# Fitting a minibinder to a TfoX/Sxy regulator from Dyella

The surface this binder covered was a patch of beta strands and neighboring loops, with aromatic side chains and several charged ones. It belonged to a TfoX/Sxy family transcriptional regulator of competence genes from Dyella, and the sequence used may represent one domain.

Target sequence: MSAARQELEDAATHLGLAHELRFKPMFGGLFAYFAERPCAWIDAAGLALKVAPEQQAELLKIEGVTRFVHAEGAQPSRHYLRLPPALTRDTPVFAAWLERSLHAPQKKPARKRRP

The binder was a helical protein of 65 residues that met this surface with its second and third helices.

Starting binder: QKKKILKKMSKKLIKYLIKNYPDDPEVESVKDFKDYLESMKNEKQAYDFYLTLLKIYKKLKKEQQ

Predicted starting complex, target first:
């Protein structure tokens, strides 16, 4: 369907994990799920990767990476970063970032104390 | 207005889905995108969003039975 979908499939294949990838049309675009967890959003402008908060700063340092905005005037997403085509077309590089995004489990606060 | 009504209905349905099916992958997508609801500019966007939520709701209610 789109270059971005194919680029994500290629990155997953590079990791040997393409069988875990599934797509669902929603909200005028395409959600991608990895092992039944949302991992990316795809629309006409390209791909936005779901990135854990603690990893977002590093990815944002790469030229062309921005916070995803759903529509003009909307607040930037707290979860999704728009990746430029130069990154998503570079399969080994994209696969590395995809793998990191998939292996960053949601952090739970440390237990404050034990009774 | 139809857009306002659809957004109000969508807000109720989102709250219900997050509360009752927090681990469902599609509900997680809805949660990730709930701020989009606030930025919708026209009736078509609001309607399509609501229909998507309703489809998810109906699927999950059926599976619960």
């Amino acid at each position: 369907m789109s270059a971005a979908r194919q680029e994500l499939e290629d990155a997953a294949t590079h990791l040997g994990l393409a069988h875990e990838l599934r797509f669902k049309p929603m909200f005028g675009g395409l959600f991608a799920y990895f092992a039944e967890r949302p991992c990316a959003w795809i629309d006409a402008a390209g791909l936005a990767l779901k990135v854990a908060p603690e990893q977002q700063a590093e990815l944002l340092k790469i030229e062309g990476v921005t916070r995803f905005v759903h529509a003009e005037g909307a607040q930037p997403s707290r979860h999704y970063l728009r990746l430029p085509p130069a990154l998503t077309r570079d399969t080994p590089v994209f696969a590395a970032w995809l793998e990191r995004s998939l292996h960053a489990p949601q952090k739970k606060p440390a237990r404050k104390r034990r009774p | 207005q139809k857009k306002k009504i659809l957004k109000k209905m969508s807000k109720k349905l989102i709250k219900y889905l997050i509360k009752n099916y927090p681990d469902d992958p599609e509900v997680e997508s809805v949660k990730d995108f709930k701020d989009y609801l606030e930025s919708m500019k026209n009736e078509k966007q609001a309607y399509d969003f609501y229909l998507t939520l309703l489809k998810i709701y109906k699927k999950l209610k059926k599976e619960q039975q």

All structures and changes in binding described here came from computation, and none was measured. Each design was made from, and compared with, the best one so far, called the parent.

Design 1 combined F33Y and K41R. The binder's Phe33, on helix 2, sat in an aromatic pocket formed by the target's Phe27, Phe31, Trp41, Phe68, His70 and Tyr80, while its loop residue Lys41 grazed target Glu72. Predicted affinity went down, and the parent was kept. The new tyrosine lost touch with target Phe68 and Tyr80, and the arginine only brushed target Gly73. A hydroxyl may be costly to bury in this pocket, though the two substitutions were not separated.

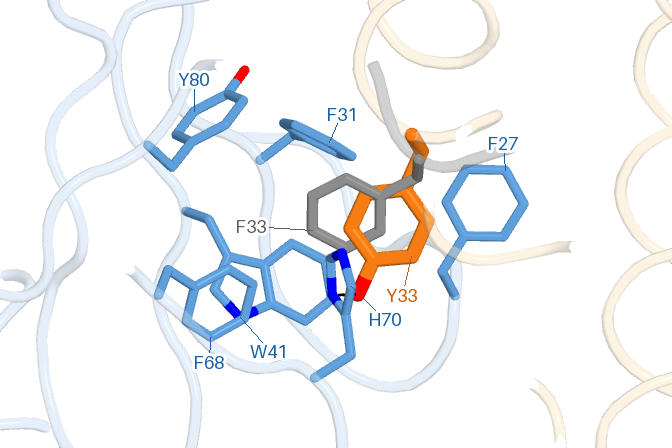
F33Y among target Phe27, Phe31, Trp41, Phe68, His70 and Tyr80, with the old side chain gray, the new one orange and target residues blue. Here and below, any dashes link polar atoms that lie close in one sampled model; some don't hold up in repeat predictions, and the text doesn't count them.

Design 2 carried E26H, D32E, F33Y and K41E. On helix 2, binder Glu26 formed a salt bridge with target Lys24, and binder Asp32 paired with target Lys50 and hydrogen-bonded to target Tyr80. Binder Phe33 filled the pocket, with Lys41 at the fringe. These substitutions made predicted binding much weaker, and the binder could not be placed reliably. Disturbing the charge pairs and the pocket together may have been too much.

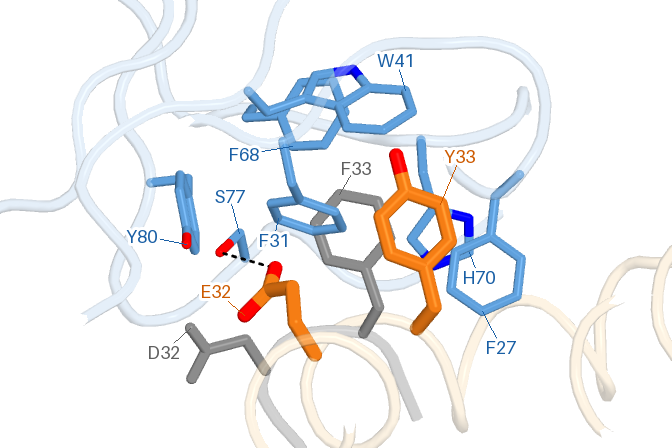
F33Y and D32E beside target Phe27, Trp41, His70 and Tyr80.

Design 3 introduced F33G and K41V, replacing the binder's pocket ring and the lysine near target Glu72. Under this pair, modelled affinity for the target went down. Neither new residue kept a steady contact, and binder Thr52 came away from target Met26. Glycine has no side chain and favors helices poorly, so an emptied pocket was a likely contributor.

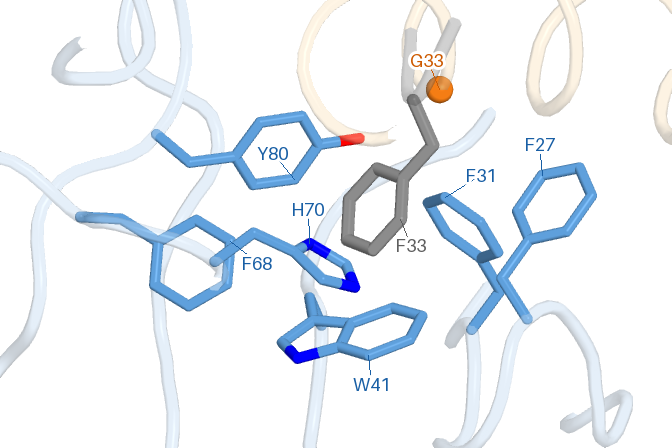
F33G with target Phe27, Phe31, Trp41 and Tyr80.

Design 4 paired E28L with F33Y at the pocket. The binder's Glu28, on helix 2, had formed salt bridges with target Arg37 and Lys50 and rested against target Pro38. For this variant, the computed strength of binding shrank sharply, and no dependable arrangement emerged. Leucine cannot pair with positive charges, which may have added to any cost of the tyrosine.

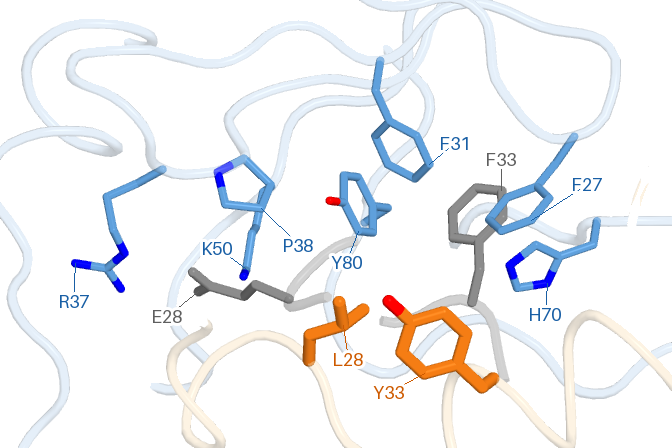
F33Y and E28L overlaid on the parent's pose, near target Phe31, Arg37, Pro38 and Lys50.

Design 5 made S29Y, V30I, Y36T and F49V. Binder Ser29 lay against target Met26, Phe31 and Tyr33, hydrogen-bonding to the last. Binder Val30 and Phe49 touched target Phe27, and binder Tyr36 touched target His70. Predicted affinity fell steeply. The binder shifted: its new Tyr29 reached into the aromatic pocket, while its Phe33 lost target Phe27 and Phe31. The other three replacements kept their partners, so the bulky tyrosine may have competed for the pocket.

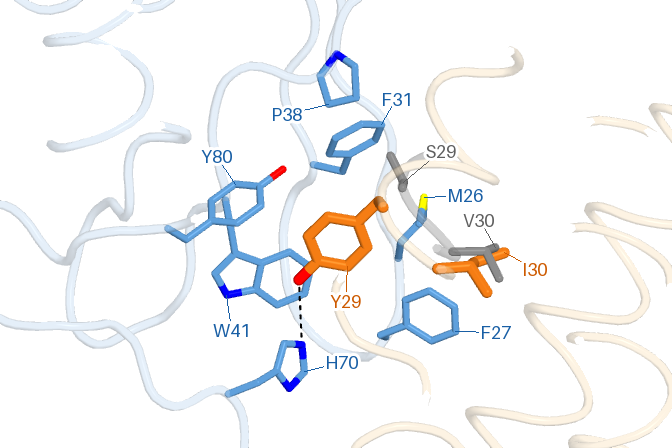
S29Y and V30I with target Met26, Phe27, Phe31 and Trp41.

Design 6 brought Y36L and S39A to helix 2, where the tyrosine had leaned on target His70 and the serine on target Ala74. The pair made predicted binding stronger, and this design became the parent. Binder Leu36 kept target His70 and added Phe27, the alanine only skimmed the target loop, and binder Asp32 gained a backbone hydrogen bond with target His70. Extra nonpolar packing was a plausible reason, and both new residues also favor helices.

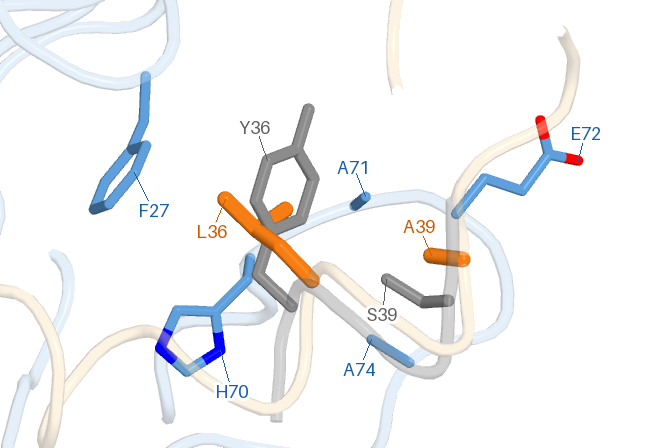
Y36L and S39A beside target Phe27, His70 and Ala74.

Design 7 tried F33V and A39L. The binder's Phe33 occupied the pocket, and its Ala39 lightly touched target Ala71, Glu72 and Ala74. Under these substitutions, expected affinity dropped a long way. The binder moved, the valine reached only target Phe27, and the leucine found no steady partner. A short, branched side chain probably could not span the pocket as a ring did.

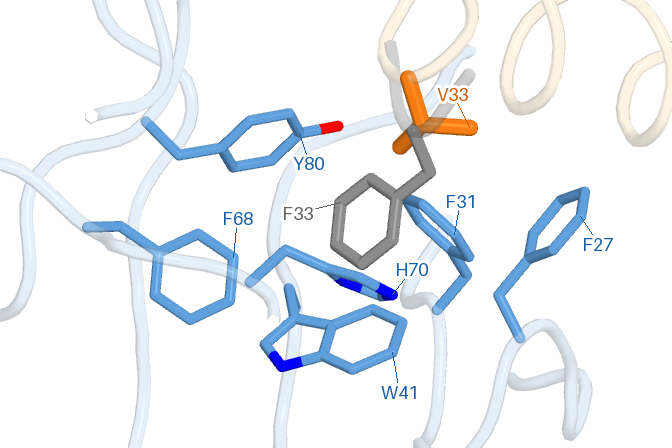
F33V among target Phe27, Phe31, Trp41 and Phe68.

Design 8 joined E28T to F33Y, changing the binder glutamate beside target Pro38 along with the pocket ring. The modelled strength of binding shrank greatly, leaving the binder's position uncertain. Threonine removed a negative charge near basic target residues and suits helices less well, either of which might have compounded the ring change.

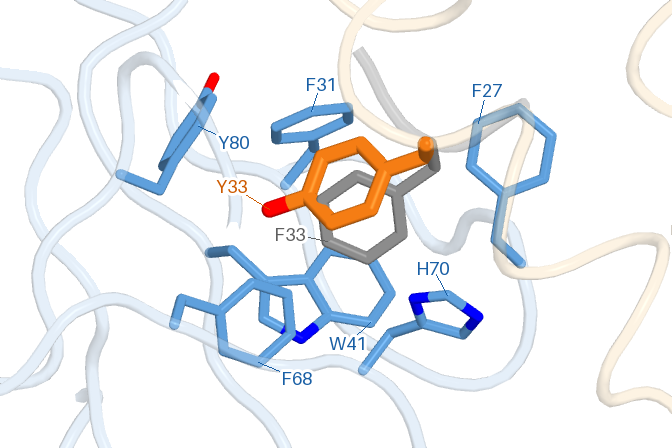
F33Y with target Phe31, Trp41, His70 and Tyr80.

Design 9 combined S29Y and F33L. In the parent, binder Ser29 touched target Phe31 and hydrogen-bonded to target Tyr33, one helical turn from the pocket phenylalanine. Predicted affinity went far down, with no trustworthy placement of the binder. Crowding at the serine's site and an underfilled pocket were both possible causes.

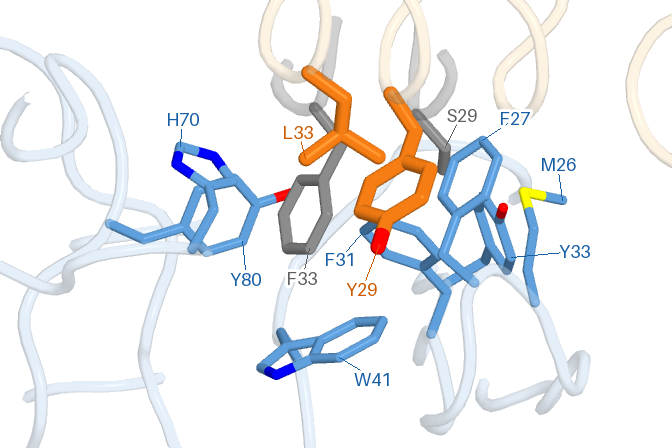
S29Y and F33L overlaid on the parent's pose, with target Phe27, Phe31, Tyr33 and Trp41.

Design 10 placed F49Y and I56V on helix 3, where the phenylalanine met target Phe27 and the isoleucine met target Met26. Together they made computed binding weaker. The tyrosine still touched target Phe27, as binder Leu53 now did, but the valine scarcely reached target Met26, and binder Glu26 lost it too. Thinner cover over that methionine may explain the loss, although the added hydroxyl could also have mattered.

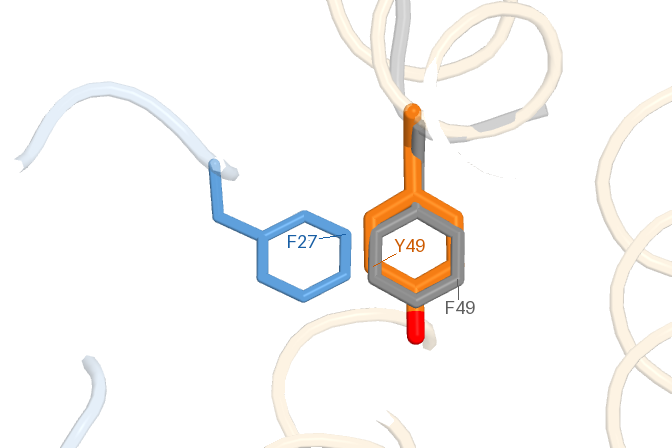
F49Y beside target Phe27.

Design 11 carried P25G, E28S and D32G. Binder Pro25 rested on target Tyr33 and Glu36, binder Glu28 on target Pro38, and binder Asp32 made polar links to target Lys50, His70 and Tyr80. Under these changes, predicted affinity fell heavily, and the complex could not be modelled with confidence. Stripping two acids while adding two glycines probably cost both polar contacts and helix stability.

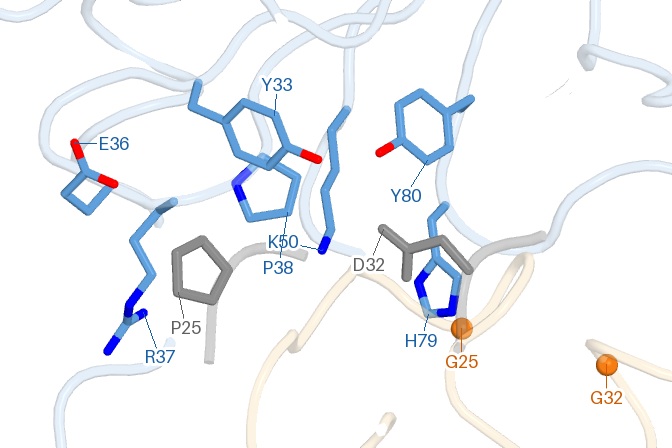
D32G and P25G overlaid on the parent's pose, near target Tyr33, Glu36, Lys50 and Tyr80.

Design 12 introduced K12E, E26D, D35P and L37G. Of the old binder residues, only Glu26 had steady contacts, touching target Met26 and forming a salt bridge with target Lys24. The predicted strength of binding grew, and all four substitutions passed into the new parent. Binder Asp26 kept those contacts and added a hydrogen bond to target Tyr33, while binder Pro35 met target His70. Binder Val30 and Ala39 settled against target Phe27 and Ala74, respectively, though binder Asp32 lost its hydrogen bond to target Tyr80. The added contacts may have outweighed the usual cost of proline and glycine in a helix, but no single substitution could be credited.

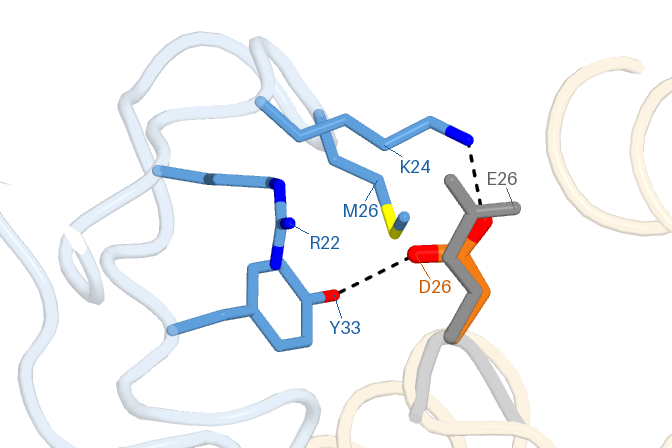
E26D with target Arg22, Lys24, Met26 and Tyr33.

Design 13 made P25D, D26G and L36N. Binder Pro25 and Asp26 together covered target Lys24, Met26, Tyr33 and Glu36, and binder Leu36 lay on target Phe27 and His70. Modelled affinity went down sharply, and no reliable pose was found. Likely liabilities included a lost salt bridge, an acid near target Glu36 and a polar amide in place of a nonpolar contact.

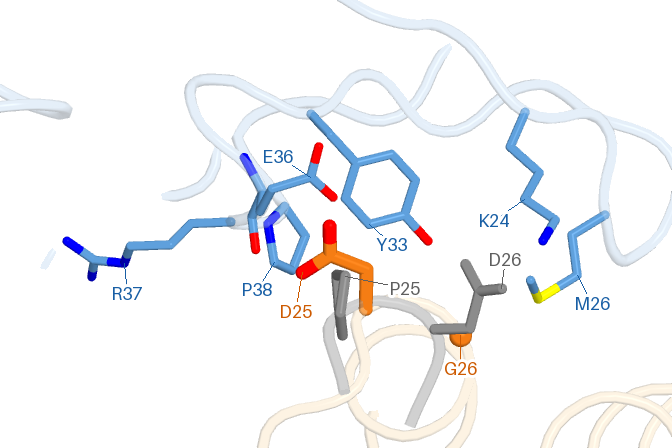
P25D and D26G overlaid on the parent's pose, beside target Lys24, Met26, Tyr33 and Glu36.

Design 14 tried F33W, D48K and K59R. Binder Phe33 sat in the pocket, while on helix 3 Asp48 had no steady partner and Lys59 lay near the like charge of target Lys24. The substitutions made predicted binding stronger, and this design became the parent. The tryptophan touched the same pocket residues, and binder Asp32 gained a hydrogen bond to target His79. Binder Lys48 still lacked a partner and Arg59 remained near target Lys24, so fuller packing by the larger ring seemed the likeliest reason, though it was not tested alone.

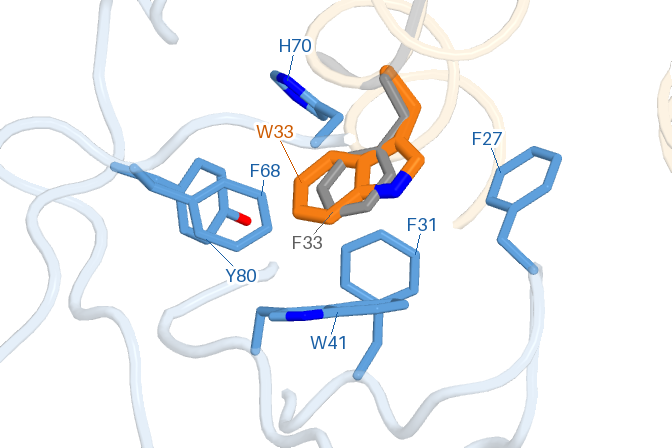
F33W among target Phe27, Phe31, Trp41, Phe68, His70 and Tyr80.

Design 15 combined D26Q, E28P, S29V and L53H. The two binder acids had paired with target Lys24 and Lys50, the serine had hydrogen-bonded to target Tyr33, and the leucine had grazed target Phe27. Under this set, computed affinity dropped steeply, and the binder had no well-defined position. The replacements could not supply those salt bridges or the serine's hydroxyl, and proline may also have distorted the helix.

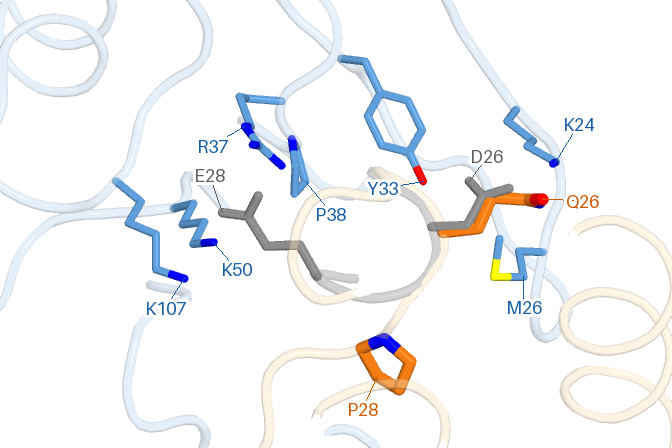
D26Q and E28P overlaid on the parent's pose, with target Lys24, Tyr33, Pro38 and Lys50.

Design 16 paired D26E with E28Q. Binder Asp26 engaged target Lys24, Met26 and Tyr33, and binder Glu28 engaged target Pro38 and Lys50. The expected strength of binding shrank greatly, with no convincing placement. Earlier parents had tolerated glutamate at binder position 26, so suspicion fell mainly on the charge lost at 28, without proof.

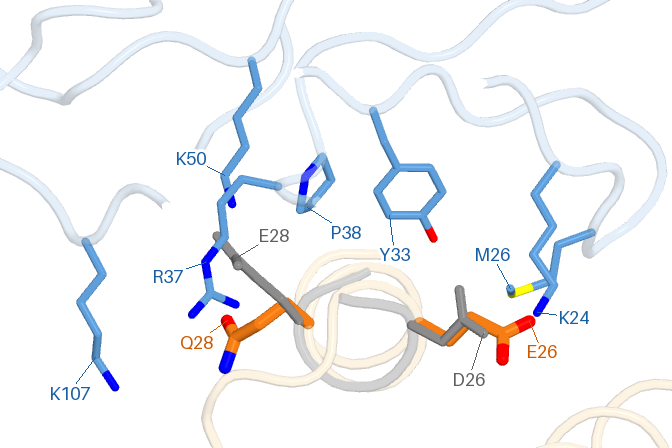
D26E and E28Q overlaid on the parent's pose, near target Lys24, Tyr33, Arg37 and Lys50.

Design 17 carried E28L, D32Q and W33I. Both binder acids formed salt bridges with target Lys50, and the tryptophan filled the pocket. Predicted affinity went far down, and the binder could not be positioned confidently. Leaving that lysine without either acid while shrinking the pocket residue probably undermined the middle of the interface.

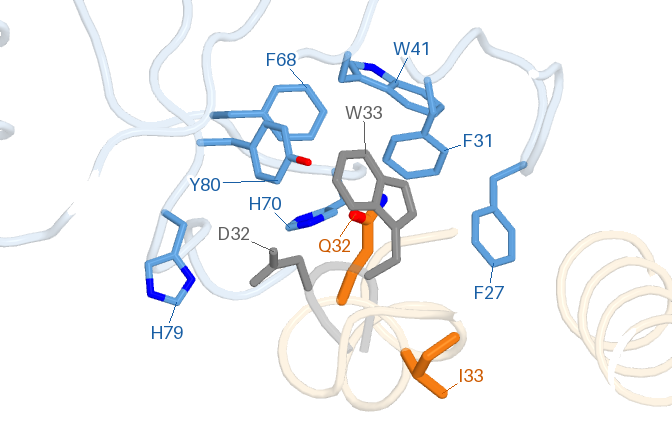
W33I and D32Q overlaid on the parent's pose, with target Phe31, Trp41, His79 and Tyr80.

Design 18 introduced P25N and S29M. The binder's proline had touched target Tyr33 and Glu36, and its serine target Phe31 and Tyr33. The pair made modelled binding much weaker. Both new residues reached target Pro38, and the asparagine hydrogen-bonded to the backbone of target Glu36. However, the serine's hydrogen bond was gone, and binder Asp26 lost target Met26. The new contacts apparently did not make up for a poorer fit around the longer methionine.

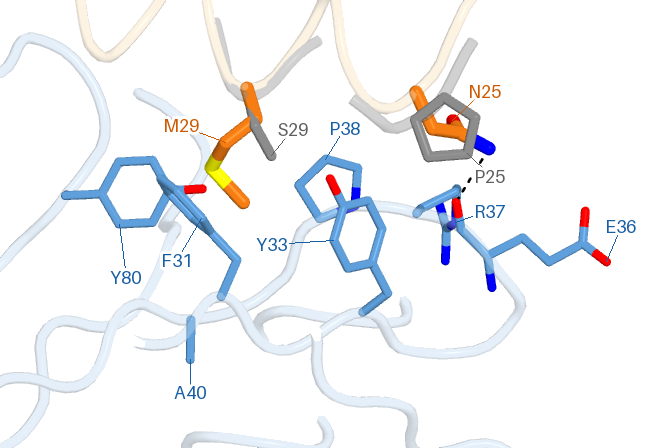
P25N and S29M beside target Phe31, Tyr33, Glu36 and Pro38.

Design 14 was the best overall, with a confidently modelled interface and far stronger predicted binding than the start. It carried K12E, E26D, F33W, D35P, Y36L, L37G, S39A, D48K and K59R.

Final binder: QKKKILKKMSKELIKYLIKNYPDDPDVESVKDWKPLGEAMKNEKQAYKFYLTLLKIYKRLKKEQQ

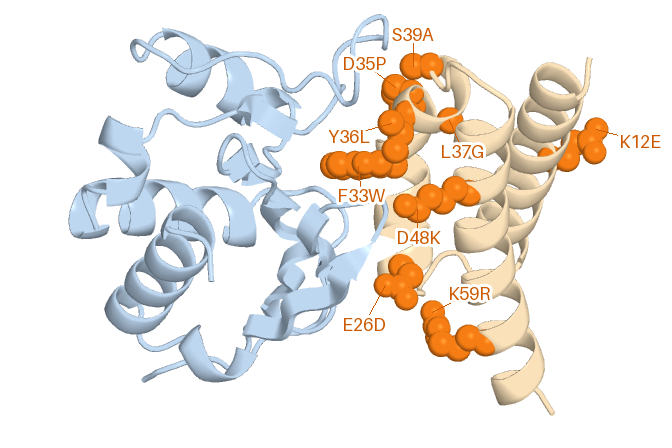
The whole final complex, with the target pale blue, the binder pale orange and side chains that differ from the start as orange spheres.

The predictions favored a binder whose second helix set a large aromatic side chain at position 33 into the target's pocket, with tryptophan in the best design. Around it they favored nonpolar cover: binder Val30, Leu36 and Phe49 on target Phe27, binder Thr52 and Ile56 on target Met26, and binder Pro35 on target His70. At the polar rim they favored acids at binder positions 26, 28 and 32, facing target Lys24 and Lys50, along with binder Pro25 and a small, hydrogen-bonding Ser29 against target Tyr33.

Because substitutions always came in groups, the things to avoid were patterns rather than isolated effects. Predicted binding fell in every design that put tyrosine or a nonaromatic residue at binder position 33, enlarged Ser29, replaced Pro25 or removed the charge from any of those three acids.